The target was a galectin from perciform fish, or possibly one domain of it, belonging to a protein family known for binding β-galactoside sugars.

Target sequence: METNNSLKPYFTAHCSQQHFLVRTSHVTSLTNQKQEQTETIPFRKELEEGLAVGRSITIKGVTNHTAQSLYVNLRVPDSSDIALHLNACLKKKVFVRNSFISGCWGPEETKLDSFPFTEGGYFEMIVLCESRQFRVAVNGQHQLDYKHRVQDLRRITQLEVLGDATLHAVNIL

The site was a face of β-strands and their bordering loops, where aromatic and aliphatic side chains lay among charged ones. The starting design was a 66-residue minibinder that met this face with two helices.

Starting sequence: MSPSERERRRQRRREVIPLLHWAAMILRRVRRALAAGAGGGELEDVRDDLDQVILILEMSIRILNE

Structure prediction before any mutation:
């Protein structure tokens, strides 16, 4: 379903060799994003073949007017482990990051220059998987880096979104 | 129950475990604040913490009922 897009219009003749390499990681259509679909929370999506360096997750939505928290989890489903727990607490304007590994929450990370969410406000969050860390941006502005605590990125195979928001789109590249 | 139904139920339980641990952590923080004689702004923090626990439990119930 999501892998049927042709990439010929996006490649020149000298790029045709790259086309056959790209087909294993095809990005489903971002070509027509005018009519975003509302997604239900709790939202879950498989990360096919797990995470890898260079993969990114884009989450677009609107927080509820009385929103207390928005949560984003990157899970290891063959266990209870959470490789990255993002908790945006709108009341306290704190953006908590942590991991749940082997039955325990680790140390919280909370350092932040400015809180990027507003009650009832639109947001676009991007989580980029880098070699040593996740990089998170909201509304086009970098917010935080989070060093990997779960090292085997291939085991991170599920995205989950919880909390007080209406999701318009979730794209995984 | 089919094998795939059993696996989905096990997975939902695994998903809820961290949420319940988190709720318990918040409740222990609340208990410490109340034992120390919380008042004023600290009571507002306790109320916010309790609201968060309620949300976590509601989310956990929803996950388990899927």
């Amino acid at each position: 379903m999501e892998t049927n897009n042709s990439l010929k219009p996006y490649f020149t003749a000298h790029c045709s060799q790259q086309h056959f390499l790209v087909r294993t990681s095809h990005v489903t259509s971002l070509t027509n994003q005018k009519q975003e679909q509302t997604e239900t929370i709790p939202f879950r999506k498989e990360l096919e073949e797990g995470l890898a360096v260079g993969r990114s997750i884009t989450i677009k939505g609107v927080t509820n007017h009385t929103a207390q928290s928005l949560y984003v989890n990157l899970r290891v489903p063959d266990s209870s482990d959470i490789a990255l727990h993002l908790n945006a607490c709108l009341k306290k304007k704190v953006f908590v990051r942590n991991s749940f590994i082997s039955g325990c929450w680790g140390p919280e990370e909370t350092k932040l220059d400015s809180f990027p969410f507003t009650e009832g406000g639109y947001f676009e969050m991007i989580v980029l998987c880098e070699s040593r860390q996740f990089r998170v941006a909201v509304n086009g502005q970098h917010q935080l880096d989070y060093k990997h605590r779960v090292q085997d990125l291939r085991r991170i195979t599920q995205l989950e979104v919880l909390g007080d928001a209406t999701l318009h789109a979730v794209n995984i590249l | 129950m089919s094998p795939s139904e059993r696996e989905r139920r096990r997975q939902r339980r695994r998903e809820v475990i961290p949420l319940l641990h988190w709720a318990a952590m918040i409740l222990r923080r609340v208990r410490r604040a109340l034992a120390a004689g919380a008042g004023g702004g600290e009571l507002e923090d306790v109320r916010d913490d309790l609201d968060q626990v309620i949300l976590i439990l509601e989310m956990s119930i929803r996950i388990l009922n899927e």

All structures and binding effects described here were predictions from modelled interfaces, not measurements. Each design was made from the running best and compared with it, and mutations always refer to the binder.

The first design carried P18A. Pro18, in helix 1, nestled against target Ser80, Ile82, Phe100 and Trp105, with a backbone hydrogen bond to Trp105. In the prediction, the mutant looked like a large step backward. It could not be placed reliably on the target, perhaps because alanine left the hydrophobic recess around the proline ring underfilled.

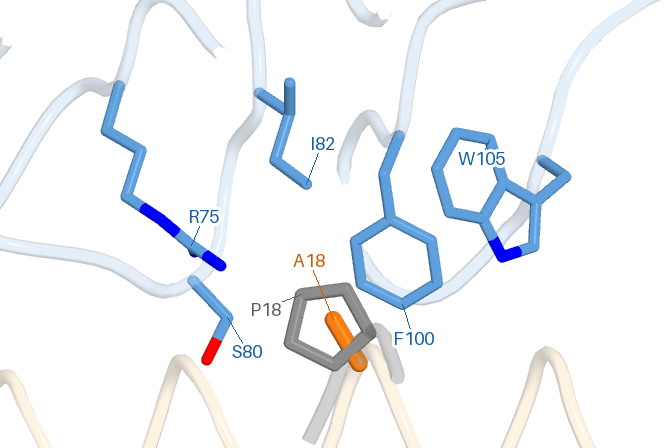
P18A overlaid on the earlier pose near target Ile82, Phe100 and Trp105, with the old side chain in gray, the new one in orange and target residues in blue. Here and below, any dashes link polar atoms that lie close in one sampled model; the text follows the consensus of the predictions, so the two can differ.

M59Q and R62K were introduced together in helix 2, where Met59 rested on target Tyr71 and Leu162, and Arg62 on target Pro42. The pair greatly weakened the predicted interaction, and no dependable binding mode emerged. A polar amide may have suited the methionine's hydrophobic surroundings poorly, but this design could not separate the two mutations.

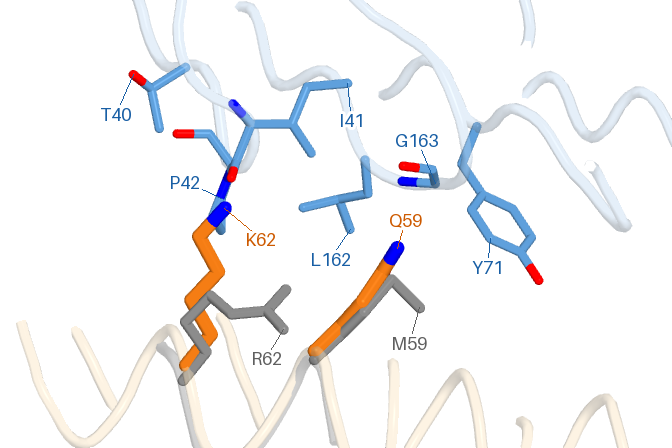
M59Q and R62K overlaid on the earlier pose, with target Pro42, Tyr71 and Leu162.

E15W replaced a helix 1 glutamate that lay against target Arg44 and Arg75, forming a salt bridge with the former and a backbone hydrogen bond with the latter, close to the like-charged target Glu160. Predicted affinity fell, and the binder's position became uncertain. The likely cost was the loss of a negative charge beside the arginines.

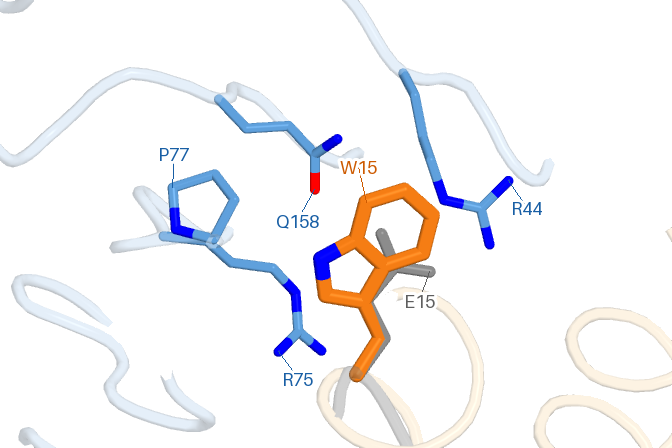
E15W overlaid on the earlier pose, with target Arg44, Arg75 and Pro77.

The next design combined R14H in helix 1 with I63V in helix 2. Arg14 contacted target Asp78 and Ser79 and made a backbone hydrogen bond to Ser80, while Ile63 only grazed target Pro42, Arg44 and Glu160. In a word, the predicted effect was neutral. His14 kept the loop contacts and added hydrogen bonding to target Ser80 and Arg75, binder Glu15 lost its backbone bond to Arg75, and Val63 remained peripheral. Gains and losses may have cancelled, and neither mutation was kept.

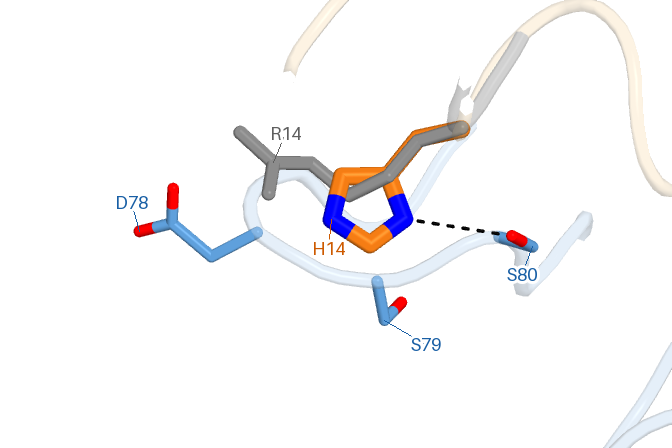
R14H beside target Asp78, Ser79 and Ser80, with the old binder superposed on the new pose.

L55A shortened a helix 2 leucine that leaned on target Tyr71. Its modelled effect was to strengthen binding, and the design became the running best. Ala55 made no persistent target contact, while binder Arg12 came to rest against target Arg44 despite their like charges. These contacts did not readily explain the gain, although leucine may have been an awkward fit that kept the helices from settling.

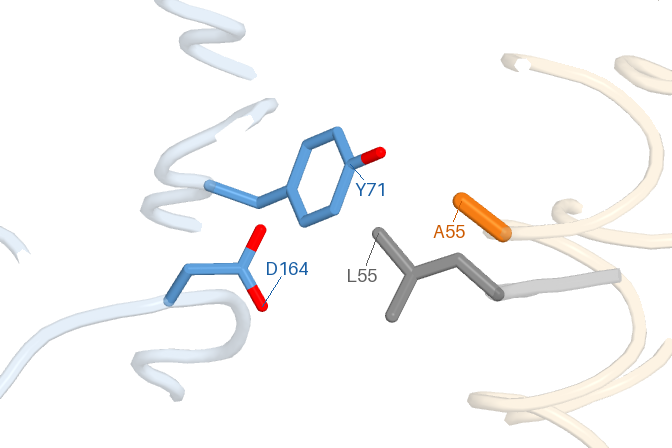
L55A with target Tyr71 and Asp164.

M25K altered a helix 1 methionine that lay on target Trp105. The takeaway was a sharp deterioration in predicted binding, with no trustworthy placement of the binder. Lysine is similarly long and flexible, but its charged tip was probably costly to shield from water against the indole ring.

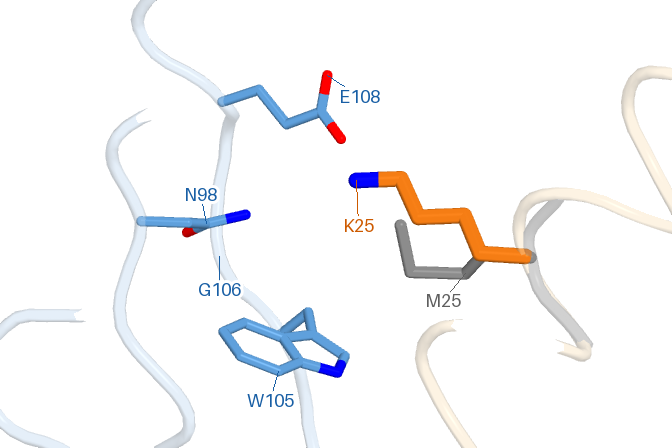
M25K overlaid on the earlier pose, with target Asn98, Trp105 and Glu108.

E66H changed the binder's C-terminal residue, which formed a salt bridge with target Arg44. This mutant looked like a step backward in the model, and its docking was uncertain. A mostly uncharged histidine presumably could not replace the carboxylate as a partner for arginine.

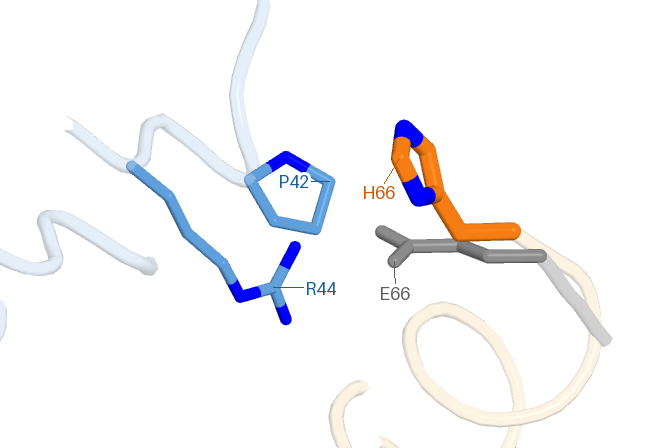
E66H with target Pro42 and Arg44.

E15I returned to the glutamate beside target Arg44 and Arg75. It weakened the predicted interaction severely and left no well-defined complex. Isoleucine could not form the salt bridge, and its branched, nonpolar side chain was probably ill suited to so charged a patch.

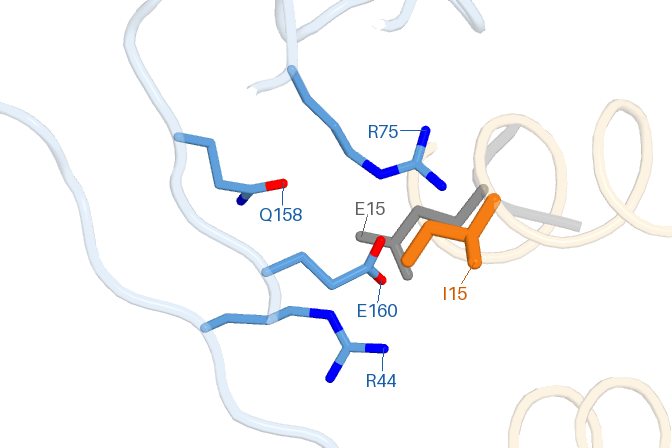
E15I overlaid on the earlier pose, with target Arg44, Arg75 and Glu160.

P18M was paired with E66Y, changing both the proline next to target Phe100 and Trp105 and the terminal glutamate bridged to target Arg44. Predicted affinity dropped steeply, and the binder found no reliable position. Either a poor fit in the proline's recess or the lost charge pair could have been responsible, as could both.

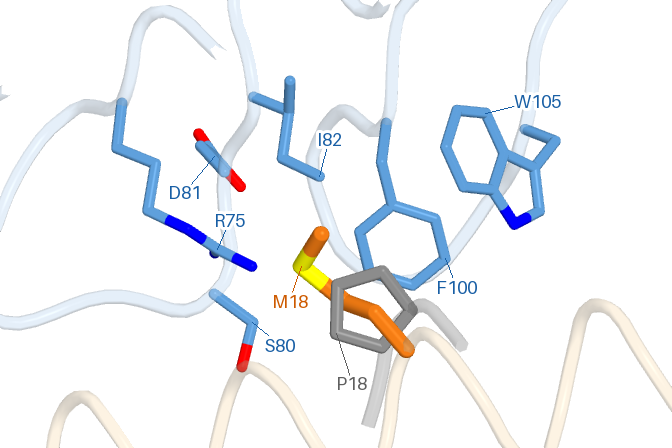
P18M overlaid on the earlier pose, with target Ile82, Phe100 and Trp105.

Q11H and D49E came next. Gln11, in helix 1, brushed target Asp78, Ser79 and Gln158, and Asp49, in helix 2, formed a salt bridge with target Lys92. The computed result was best summed up as neutral, and the pair was not retained. His11 lightly touched Gln158, and Glu49 had no lasting target contact. Like-charge approaches of binder Glu7 to target Asp78 and binder Arg29 to target Lys92 also disappeared, which may have offset the lost bridge.

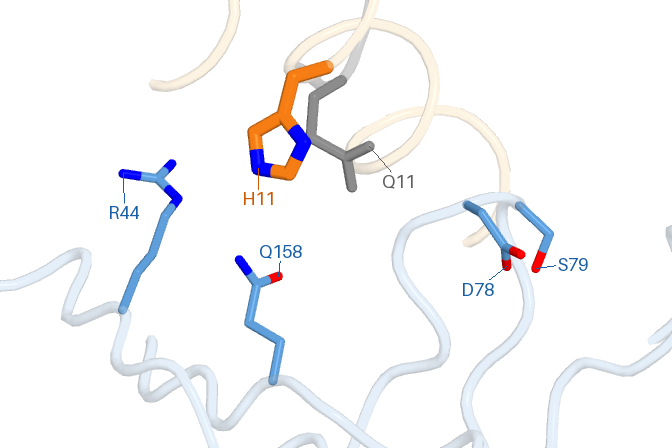
Q11H with target Asp78, Ser79 and Gln158.

Q11E was combined with Q52L. Both glutamines made only glancing contacts in the running best, Gln11 around target Asp78 and Gln52, in helix 2, with target Ser69 and Asn87. The modelled effect was to weaken binding greatly, leaving the arrangement of the complex unresolved. Glu11 may have been repelled by Asp78, or Leu52 may have sat badly among polar groups, but neither was tested alone.

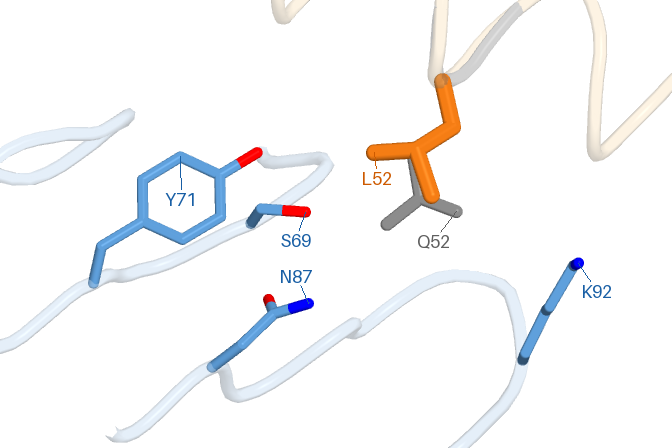
Q52L overlaid on the earlier pose, with target Ser69, Tyr71 and Asn87.

E66I placed a branched hydrocarbon where the terminal glutamate had paired with target Arg44. The takeaway here was that predicted binding deteriorated, again without a dependable placement. Together with the histidine result, this suggested that the acidic side chain mattered even at the very end of the chain.

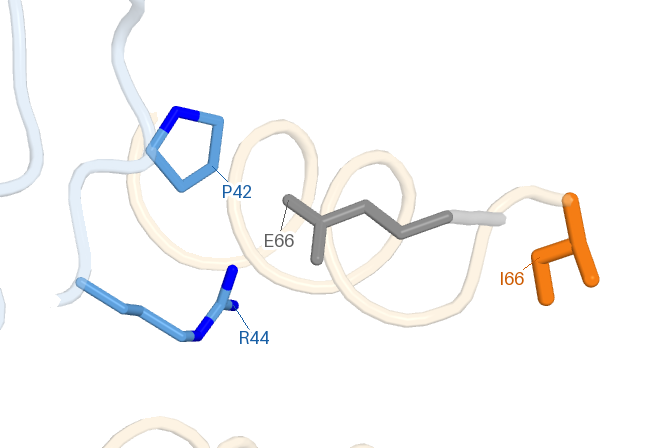
E66I overlaid on the earlier pose, with target Pro42 and Arg44.

E15R reversed the charge of the residue lying between target Arg44, Arg75 and Glu160. In the prediction, it looked like a major step backward and gave no credible complex. Any attraction to Glu160 was apparently outweighed by the lost salt bridge and by repulsion from the arginines.

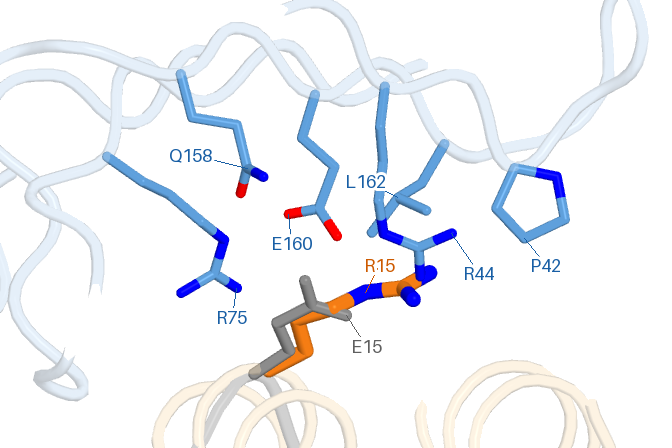
E15R overlaid on the earlier pose, with target Arg44, Arg75 and Glu160.

D49R reversed the charge of the aspartate paired with target Lys92. It strongly weakened the predicted interaction, and the binder could not be positioned with confidence. Because the Glu49 design had lost the salt bridge at no net cost, the likelier problem was the added positive charge near Lys92, which binder Arg29 already approached.

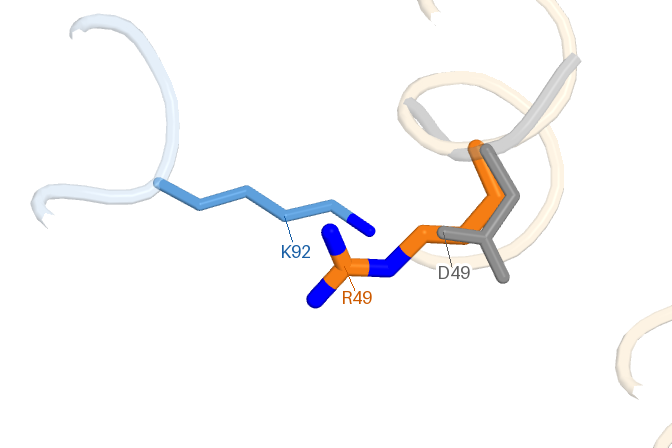
D49R overlaid on the earlier pose, with target Lys92.

R62K was then made on its own. In the running best, which carried L55A, Arg62 no longer held any consistent target contact. Predicted affinity improved greatly, and this design became the running best. Lys62 hydrogen-bonded to the backbone of target Ile41 and lay against Pro42, while binder Asp48 gained contact with target Lys92. The smaller ammonium group probably reached the backbone carbonyl more readily than the broad guanidinium had. This also pointed to M59Q as the liability in the earlier pair, although the backgrounds differed.

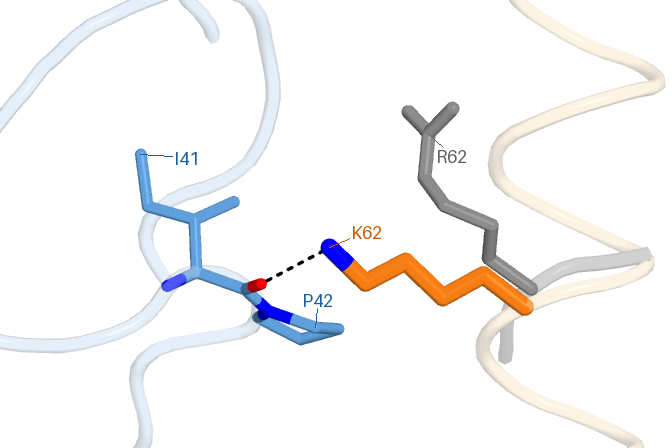
R62K with target Ile41 and Pro42.

Q52E and A55F were made together in helix 2. Gln52 only skimmed target Gln68, Ser69, Tyr71, Asn87 and Cys89, and Ala55 scarcely reached Gln68. In a word, predicted binding was better, and both mutations entered the running best. Glu52 hydrogen-bonded to target Gln68, Ser69 and Tyr71, and Phe55 spread across the same residues and onto Gly163 and Asp164. Binder Leu19 also gained contact with Tyr71. The carboxylate probably suited the amide and hydroxyl donors, and the flat ring may have fitted where leucine had not, but their contributions could not be separated.

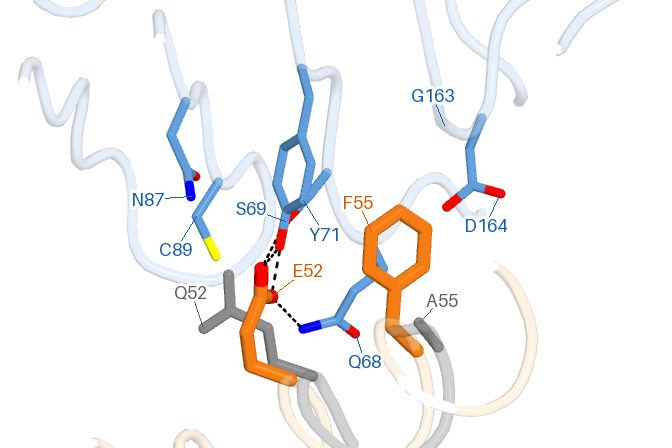
Q52E and A55F with target Gln68, Ser69, Tyr71, Gly163 and Asp164.

M59D replaced the methionine that now rested on target Leu162 and Gly163. Its modelled effect was to weaken binding drastically, and no reliable complex was obtained. A short, charged side chain probably gave up the hydrophobic contact while being poorly solvated there, consistent with the result for the glutamine-containing pair.

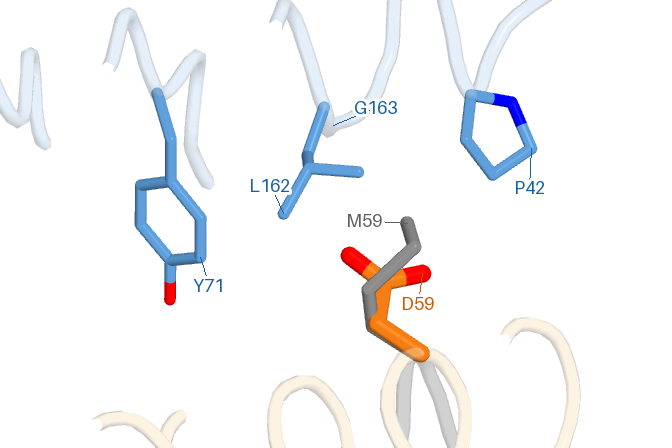
M59D overlaid on the earlier pose, with target Tyr71, Leu162 and Gly163.

P18L put leucine in place of the proline surrounded by target Ser80, Ile82, Phe100 and Trp105. The takeaway was that predicted binding deteriorated badly, and the binder's position was left undefined. Since smaller and larger nonpolar replacements had both fared poorly, proline's compact ring, or its influence on the helix backbone, seemed to matter more than hydrophobicity alone.

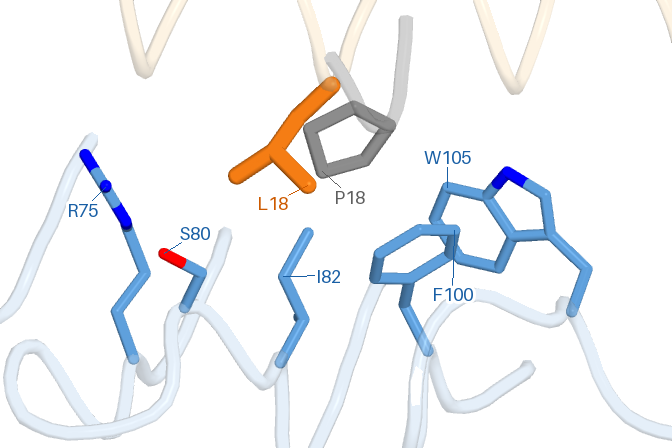
P18L overlaid on the earlier pose, with target Ser80, Ile82, Phe100 and Trp105.

The best design overall carried Q52E, A55F and R62K on the L55A background, making the net changes Q52E, L55F and R62K. It was predicted to bind far better than the starting design, with a confidently modelled interface.

Final sequence: MSPSERERRRQRRREVIPLLHWAAMILRRVRRALAAGAGGGELEDVRDDLDEVIFILEMSIKILNE

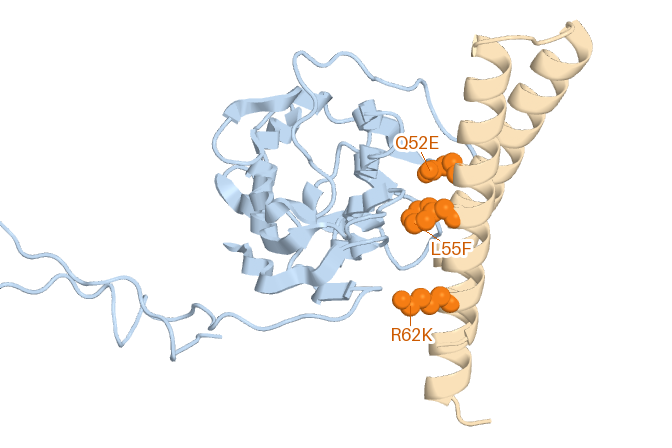
The whole final complex, with the target in pale blue, the binder in pale orange and side chains that differ from the start as orange spheres.

For this target, the predictions favored a closely fitted nonpolar center on helix 1, with Pro18 against target Ile82, Phe100 and Trp105, and an uncharged methionine at position 25. Binder Ile17, His21 and Trp22 also covered this aromatic patch, and Leu19 reached target Tyr71 and Leu162, although these were never varied. Acidic side chains were favored at positions 15 and 66, both pairing with target Arg44. On helix 2, the preferred combination was Glu52 with Phe55 over target Gln68, Ser69 and Tyr71, a hydrophobic Met59 on target Leu162, and Lys62 reaching the backbone of target Ile41. Conservative paired changes at positions 14 and 63, and at 11 and 49, made little predicted difference. The predictions argued against replacing Pro18, removing the negative charge at 15 or 66, putting lysine at 25 or aspartate at 59, and placing a positive charge at 49 opposite target Lys92.